The target was an 8-oxo-dGTP diphosphatase from an unclassified Candidatus Pelagibacter, possibly just one domain of the protein.

Target sequence: MRVGAVAVIFDREGRVLIALRPKEDRWMPAKWALIGGKLNDGESPIQAVIREVEEETTLKIKNPTEFYISKNGEVVYFFTRDYEGNVTLDFEHDDHAWVYPENLTNYDIVPGLIDVVNRAQEVSRMYA

The binder was a 112-residue nanobody (VHH), numbered sequentially along its chain rather than by an antibody scheme.

Starting sequence: EVQLVESGGGLVQAGGSLRLSCVASGITLSDWGIAWYRQPPGNERDWVATIFDEYTSYADSVKGRFTVSRDNAKNTLYLQMNSLEPEDTATYYCWDNGEDIWGQGTLVTVSS

Modelled complex:
């Protein structure tokens, strides 16, 4: 059963958006993560990822493409290069950064983030 | 009924080891993340270790000493604690991010 959706958002330079999780959060406090969240009742993963990105960052992403599903099938991952707006973080995040994928190791990131971004880059190059 | 139940706590001398278990019932432990937290006496809960999908992460204070793992067939999360120090004394809780639920905790006391 799907329970979550996550977005890999690339800017025009190929940088990926990451955000700093609050130090008081129960999930991965004070680590940098991709934007995402849990599905609401009756929501599809694509509906959830669009909603969560807008809620957390004010960005309006377009045409997100599914590229990965977690091993138990609970989390669906999307990428996009197509968005409108500028990042304005919600209360739940302390900071954000647009980071070239090769520089992600300079941030205290959640485990697996680089693997997910690498998968997104590989798939997105097939559509370029 | 959905619940998480921790066990394996107890009194141990410094330098010793314990293995904690967290058994889930009514749910399958989530890919969205499951974690160990601890609450030292008189303090807030502190994050200890997380496992999600196939990845693990640890608080700096426990790296190299603690190992988190899961057994999906038993629907159980484990925390192997080695080289215990008196500062590790706390009630240890497991937390499932998928359902946002906590266990009741298991007390670990490390004597000097």
């Amino acid at each position: 059963m799907r329970v979550g959706a996550v977005a890999v958002i690339f800017d025009r330079e190929g940088r990926v958006l990451i955000a700093l999780r609050p130090k008081e959060d129960r999930w991965m406090p004070a680590k940098w993560a991709l934007i995402g969240g849990k599905l609401n009742d009756g929501e599809s993963p694509i509906q959830a990822v669009i909603r969560e990105v807008e809620e957390e960052t004010t960005l309006k992403i377009k045409n997100p493409t599914e590229f990965y599903i977690s091993k138990n099938g609970e989390v669906v991952y999307f990428f996009t290069r197509d968005y409108e707006g500028n990042v304005t973080l919600d209360f739940e995040h302390d900071d954000h950064a647009w980071v070239y994928p090769e520089n992600l190791t300079n941030y205290d990131i959640v485990p697996g983030l680089i693997d997910v971004v690498n998968r997104a880059q590989e798939v997105s190059r097939m559509y370029a | 009924e959905v619940q998480l139940v921790e066990s394996g706590g107890g009194l141990v001398q410094a330098g010793g080891s314990l293995r904690l278990s967290c058994v889930a019932s009514g749910i399958t432990l989530s890919d969205w993340g499951i974690a160990w937290y601890r609450q030292p006496p008189g303090n807030e809960r502190d994050w200890v270790a997380t496992i999600f999908d196939e990845y693990t992460s640890y608080a700096d204070s426990v790296k190299g000493r603690f190992t988190v793992s899961r057994d999906n067939a038993k629907n159980t999360l484990y925390l192997q604690m080695n080289s215990l120090e008196p500062e590790d004394t706390a009630t240890y809780y497991c937390w499932d991010n998928g359902e946002d639920i906590w266990g009741q905790g298991t007390l670990v006391t490390v004597s000097s």

The site took in strand residues such as Val6, Lys38, Tyr68 and Val75, and the helix residues Asp115 and Val116. Loops supplied Val3, Arg26 to Met28, Ser70 to Glu74, Pro111 and Gly112. No experiment lies behind these structures or binding outcomes; all were computed.

## Step 1: Gly98→Leu

Gly98→Leu, in CDR3, yielded a binder predicted to grip the target more firmly than the starting design. Glycine had only grazed the target's Lys38. Leucine packed against the target's Val3 and made a backbone hydrogen bond to Lys38, probably outweighing the loss of binder Ser30's hydrogen bond to target Glu74. This became the running best.

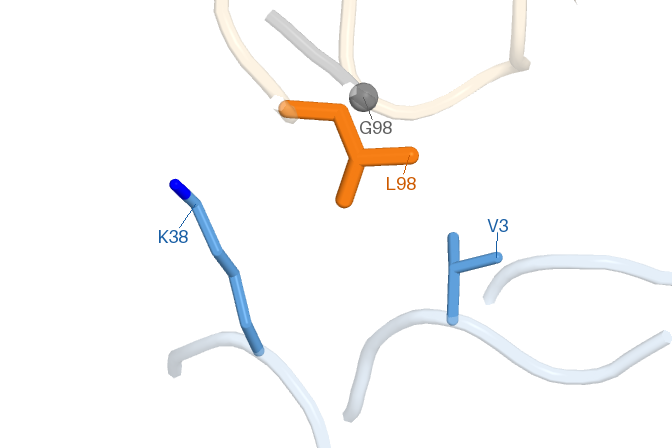
Gly98→Leu beside Val3 and Lys38, with the old side chain in gray, the new one in orange and target residues in blue. In every panel, a dashed line is a polar contact in that particular model; only those that persist from model to model count as bonds in the text.

## Step 2: Gly33→Ile

Predicted binding after Gly33→Ile, in CDR1, deteriorated. Isoleucine packed against the target's Trp27, which glycine had hardly reached, but the pose shifted. The binder's Thr50 lost contact with target Met28, and its Phe52 with both Trp27 and Met28. There seemed to be too little room for a branched side chain, and Gly33 stayed.

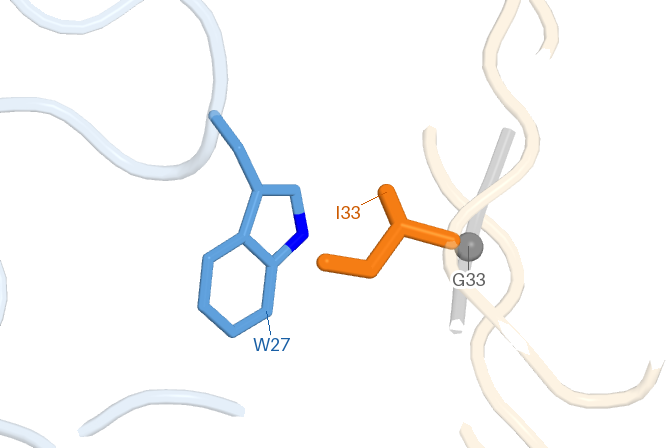
Gly33→Ile next to the target's Trp27.

## Step 3: Leu98→Asp

The bottom line on Leu98→Asp was poorer predicted binding. Aspartate kept the backbone hydrogen bond to the target's Lys38 but gave up the packing on Val3. Its charge found no salt bridge with the lysine, suggesting that a nonpolar side chain was more useful here. Leucine was retained.

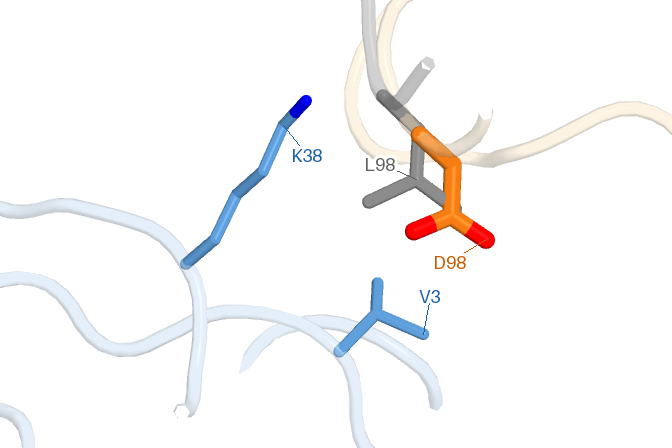
Leu98→Asp near the target's Val3 and Lys38.

## Step 4: Asn97→Gln

With Asn97→Gln in CDR3, modelled binding went down. Like asparagine, glutamine lay against the target's Trp27 and made a backbone hydrogen bond to Lys38, and it even added a hydrogen bond to Trp27. The contacts did not explain the decline. Asn97 remained.

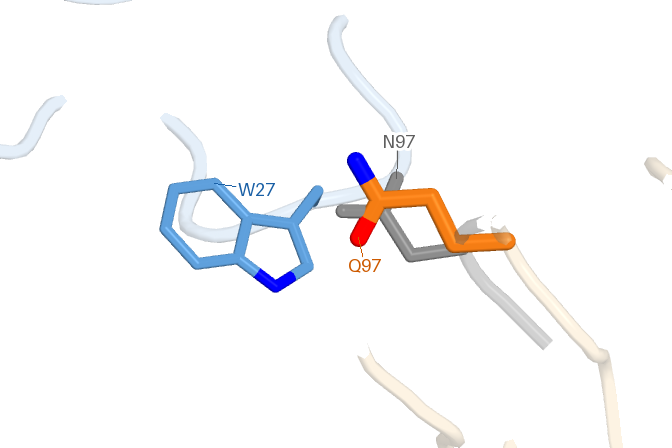
Asn97→Gln beside the target's Trp27.

## Step 5: Tyr55→Trp

The Tyr55→Trp variant's predicted affinity rose above the running best. Tyrosine, in CDR2, had rested on the target's Pro111 and Gly112. Tryptophan kept both contacts, reached Val116 and hydrogen-bonded to Asp115, while the binder's Glu54 gained a salt bridge with target Arg119. The larger ring, with its NH donor, seemed well matched to a nonpolar patch edged by an acid. The swap was carried forward.

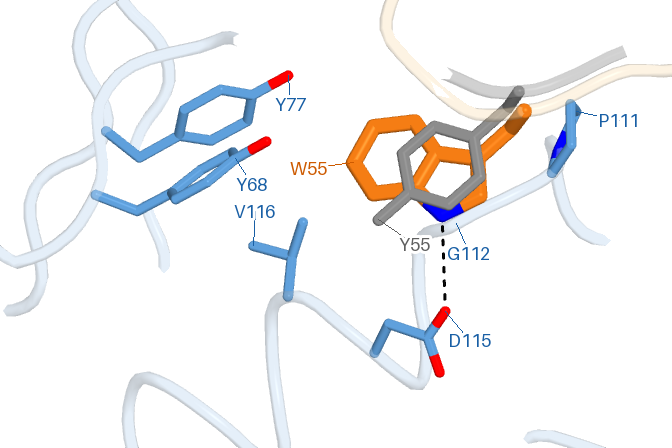
Tyr55→Trp among target residues including Pro111, Gly112, Asp115 and Val116.

## Step 6: Asp31→Ser

As a result of Asp31→Ser, in CDR1, predicted affinity was lost. Aspartate had packed and hydrogen-bonded against the target's Ser70 and Asn72, also bonding to the Asn72 backbone. Serine kept only one bond to Asn72 and the backbone hydrogen bond to Glu74. The binder's own Asn72, in the framework, lost its bond to target Asn72.

Binder Trp32 gained contact with target Val6, and the like charge near Glu74 was gone, but the polar network apparently mattered more. Asp31 stayed.

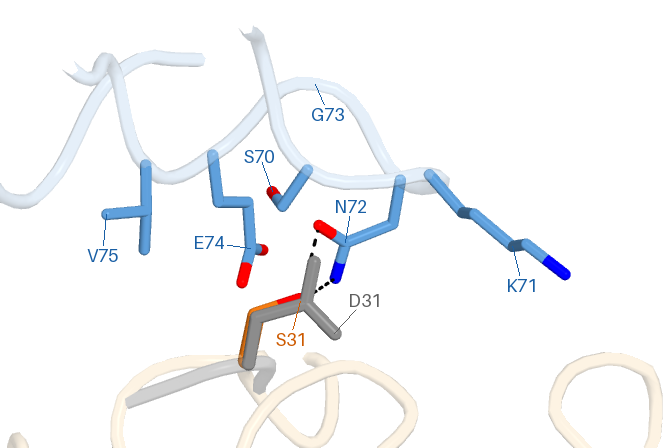
Asp31→Ser at the target's Ser70, Asn72 and Glu74.

## Step 7: Asp31→Arg

Asp31→Arg yielded a binder predicted to hold the target far less firmly than the running best. Reversing the charge near the target's Glu74 might have looked attractive, but no reliable pose emerged, so arginine's contacts could not be read. A long, positive side chain probably could not replace the compact hydrogen-bond acceptor at target Ser70 and Asn72. The swap was dropped.

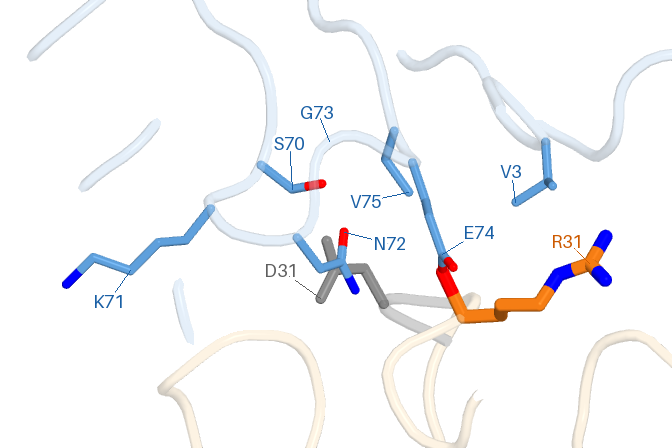
Asp31→Arg with the target's Ser70 to Val75 stretch and Val3.

## Step 8: Trp55→Asn

Computed binding after Trp55→Asn deteriorated sharply. Asparagine touched only the target's Pro111, giving up Gly112, Val116 and the hydrogen bond to Asp115. Binder Glu54 traded its salt bridge with target Arg119 for one with Lys71, and the bond between the two Asn72 residues disappeared. New framework packing, binder Tyr37 on target Arg26 and binder Trp47 on target Lys31, did not compensate. The patch appeared to need a broad ring, and Trp55 was kept.

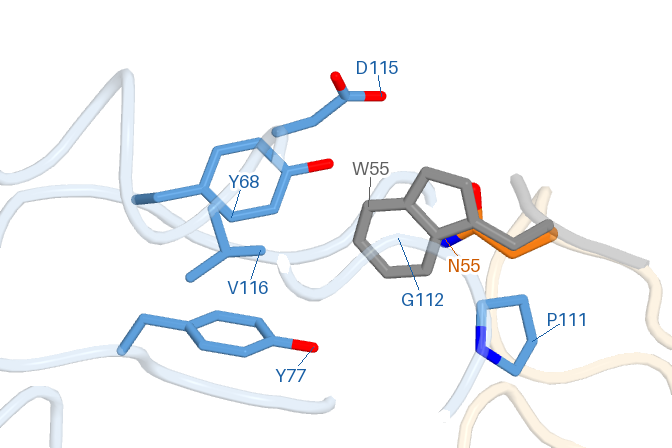
Trp55→Asn near the target's Pro111, Gly112, Asp115 and Val116.

## Step 9: Ile34→Gln

For Ile34→Gln, in CDR1, the bottom line was improved predicted binding. Both side chains only brushed the target's Trp27, and the new packing appeared elsewhere: binder Asp31 on target Glu74, binder Trp32 on target Val6, and binder Trp55 on target Tyr68. The effect was presumably indirect, perhaps through the way CDR1 settled. This variant became the running best.

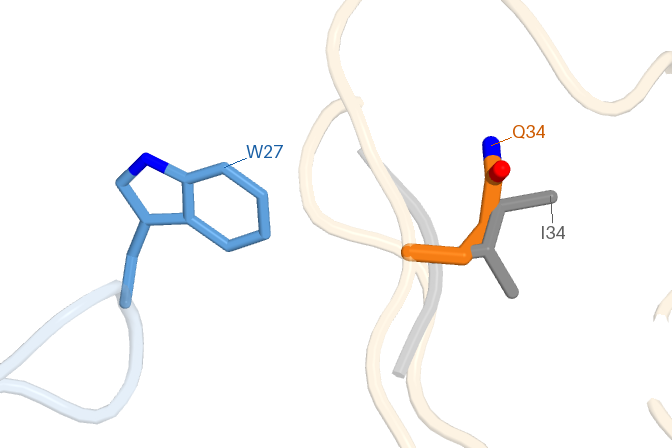
Ile34→Gln with the target's Trp27.

## Step 10: Ser30→Arg

With Ser30→Arg in CDR1, predicted binding stayed put. Serine had scarcely met the target's Val3 and Glu74, whereas arginine packed on both and formed a salt bridge with Glu74. The cost of desolvating and ordering a flexible, charged side chain may have cancelled the benefit. Ser30 was left in place.

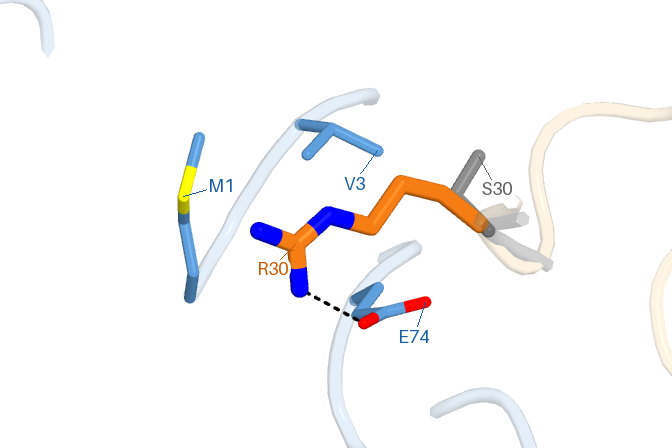
Ser30→Arg near the target's Met1, Val3 and Glu74.

## Step 11: Ser57→Tyr

The Ser57→Tyr variant's modelled affinity sank below the running best. Serine, in CDR2, had sat against the target's Pro111, and tyrosine kept that contact while adding Met28. Since no contact was lost, the cause was unclear, though the ring may have been an awkward fit. Serine stayed.

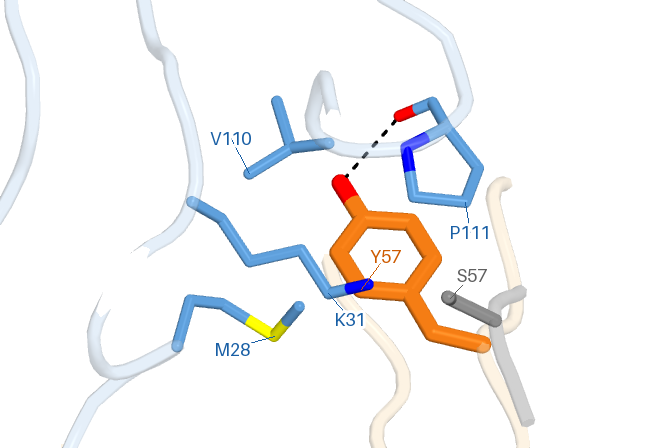
Ser57→Tyr beside target residues including Met28 and Pro111.

## Step 12: Leu98→Gly

Leu98→Gly, a return to the starting residue, cost predicted affinity. Leucine had by now been packing on both Val3 and Lys38 of the target, and glycine kept only the backbone hydrogen bond to Lys38. As with aspartate, that bond survived while binding fell, which pointed to leucine's nonpolar packing as the useful feature. Leu98 was retained.

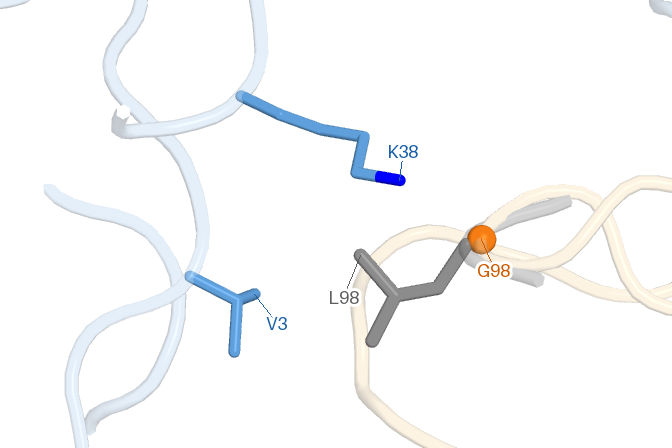
Leu98→Gly at the target's Val3 and Lys38.

## Step 13: Asp100→Asn

Asp100→Asn, in CDR3, yielded a binder expected to grip the target about as firmly as the running best. Aspartate's salt bridge with the target's Arg26 vanished, and asparagine made no lasting contact. That ion pair seemed to contribute little, as often happens when water competes for the charges. The running best kept Asp100.

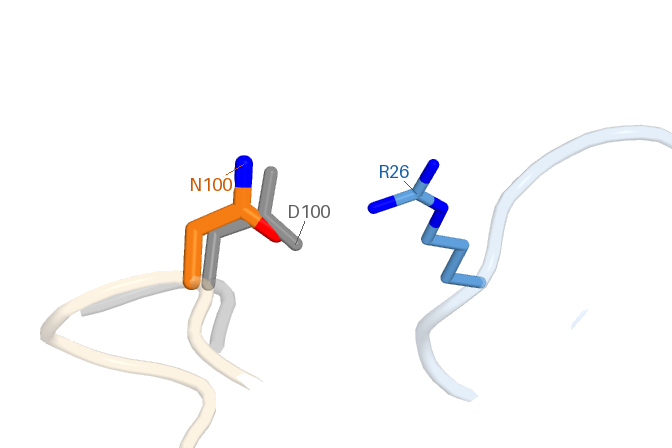
Asp100→Asn near the target's Arg26.

## Step 14: Asp31→Gly

Predicted binding after Asp31→Gly weakened. Of aspartate's contacts with the target's Ser70, Asn72 and Glu74, only the backbone hydrogen bond to Glu74 remained. Binder Asp53 also lost its hydrogen bonds to target Tyr68 and the Lys71 backbone, and the two Asn72 residues no longer bonded. Binder Phe52 did gain contact with target Val75, but Asp31 seemed to support a wider polar network, and it was kept.

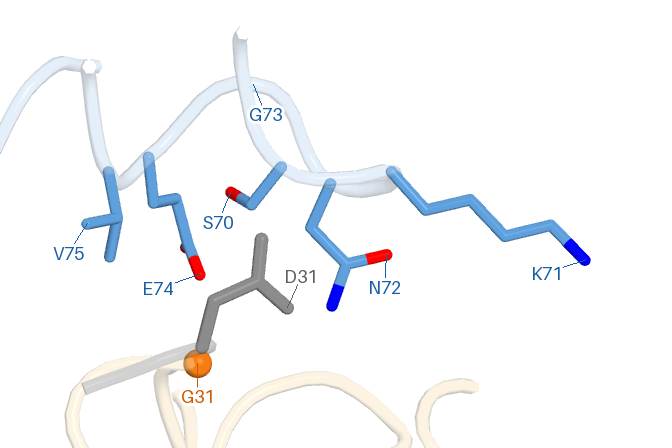
Asp31→Gly against the target's Ser70, Asn72 and Glu74.

## Step 15: Asn97→Gly

The bottom line on Asn97→Gly was weaker computed binding. Glycine made a backbone hydrogen bond to the target's Lys38 but lost asparagine's packing on Trp27. Further off, binder Trp32 lost contact with target Val6, and binder Trp55 lost its hydrogen bond to target Asp115. Asparagine may have helped seat the binder as a whole, and it stayed.

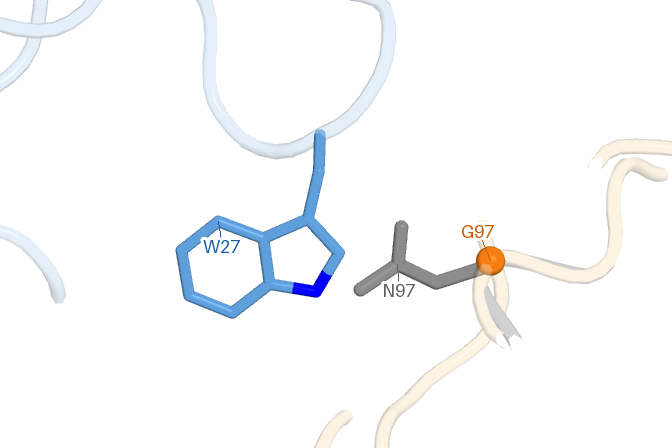
Asn97→Gly next to the target's Trp27.

## Step 16: Asn97→Met

With Asn97→Met, predicted binding went down. Methionine preserved the packing on the target's Trp27 and added a backbone hydrogen bond to Lys38, while binder Trp47 gained contact with target Met28. As with glutamine, the contacts gave no reason for the drop; evidently touching Trp27 was not enough. The swap was discarded.

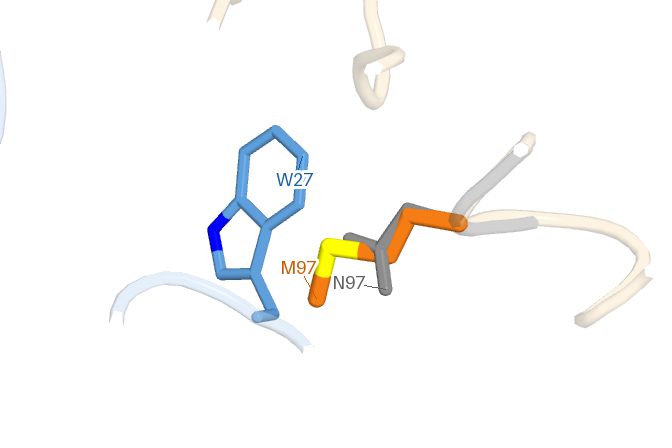
Asn97→Met against the target's Trp27.

## Step 17: Phe52→Ser

The Phe52→Ser variant's predicted affinity fell far below the running best. Serine, in CDR2, still touched the target's Trp27, but a hydroxyl offers an indole much less surface than a phenyl ring does. Binder Asp53 gained packing on target Lys71, while binder Asp31 lost its packing on target Glu74. The missing aromatic bulk was the likely cause, and Phe52 was retained.

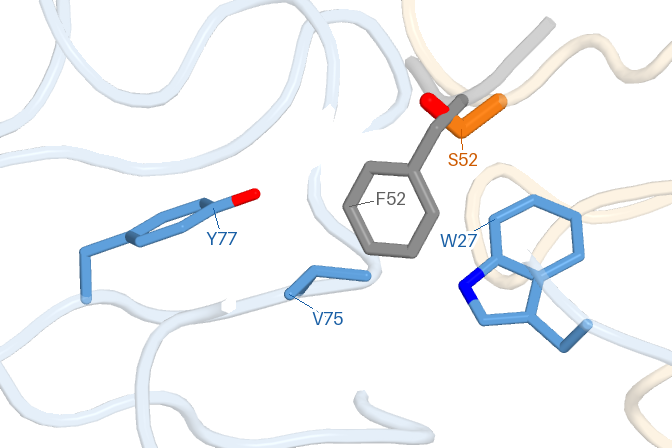
Phe52→Ser among the target's Trp27, Val75 and Tyr77.

## Step 18: Asp31→Leu

As a result of Asp31→Leu, much predicted affinity was lost. Leucine lay against the target's Asn72 and kept the backbone hydrogen bond to Glu74, but could make none of aspartate's side-chain hydrogen bonds. Binder Asp53 lost its bonds to target Tyr68 and the Lys71 backbone, and binder Trp55 came off Tyr68, although binder Asn97 regained its backbone bond to target Lys38. Nonpolar bulk seemed ill suited to this polar loop, so Asp31 stayed.

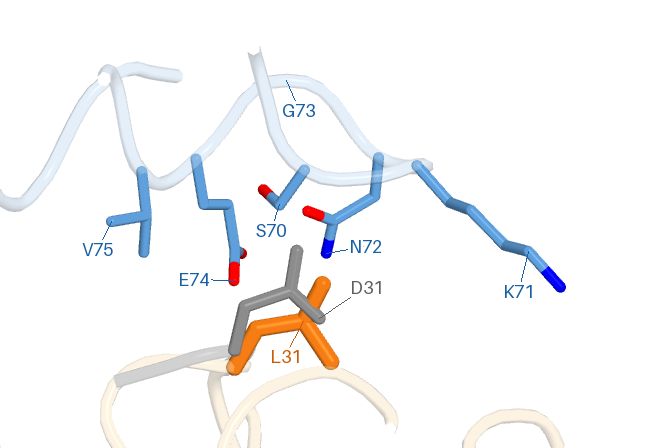
Asp31→Leu beside the target's Ser70, Asn72 and Glu74.

## Step 19: Asn97→Ile

Asn97→Ile yielded a binder predicted to grip the target much less firmly than the running best. Isoleucine packed on the target's Trp27, as asparagine had, and binder Phe52 picked up target Pro111. However, the binder's Asp31, Trp32 and Thr50 lost their packing on the target's Glu74, Val6 and Trp27, respectively. Branching close to the backbone may have disturbed how CDR3 sat. Asn97 was kept.

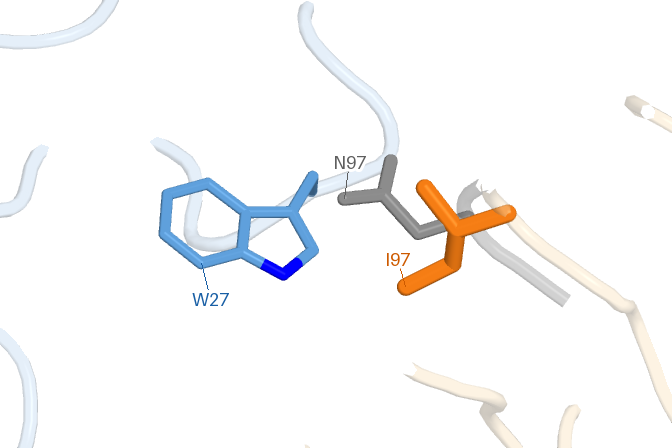
Asn97→Ile with the target's Trp27.

## The final design

The overall best was the design from step 9, carrying Gly98→Leu, Tyr55→Trp and Ile34→Gln. It was predicted to bind far better than the start, with moderate confidence in the modelled interface.

Final sequence: EVQLVESGGGLVQAGGSLRLSCVASGITLSDWGQAWYRQPPGNERDWVATIFDEWTSYADSVKGRFTVSRDNAKNTLYLQMNSLEPEDTATYYCWDNLEDIWGQGTLVTVSS

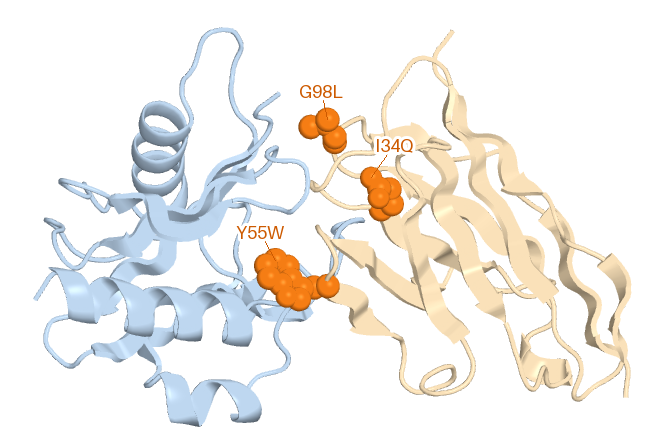
The whole final complex, with the target in pale blue, the binder in pale orange and the side chains that differ from the start as orange spheres.

## What this target wanted

The predictions favored aromatic and nonpolar packing at three binder positions: tryptophan at 55 over the target's Tyr68, Pro111, Gly112 and Val116, with a hydrogen bond to Asp115; phenylalanine at 52 against target Trp27; and leucine at 98 against target Val3 and Lys38. Binder Trp32 and Trp95 also packed on the target, but were never varied.

The target's Ser70 to Glu74 loop favored a compact hydrogen-bond acceptor at binder position 31, where aspartate beat serine and glycine, and beat leucine and arginine by far. At binder position 97, asparagine outdid smaller, longer and branched replacements, for reasons only partly visible. Glutamine was preferred to isoleucine at 34, apparently indirectly.

The predictions argued against adding bulk at binder positions 33 and 57, and against small or small polar residues at 52, 55 and 98. Salt bridges from positions 30 and 100 made little difference. Extra contacts alone were a poor guide: the favored swaps added packing while leaving the contacts around target Trp27 and the polar loop largely intact.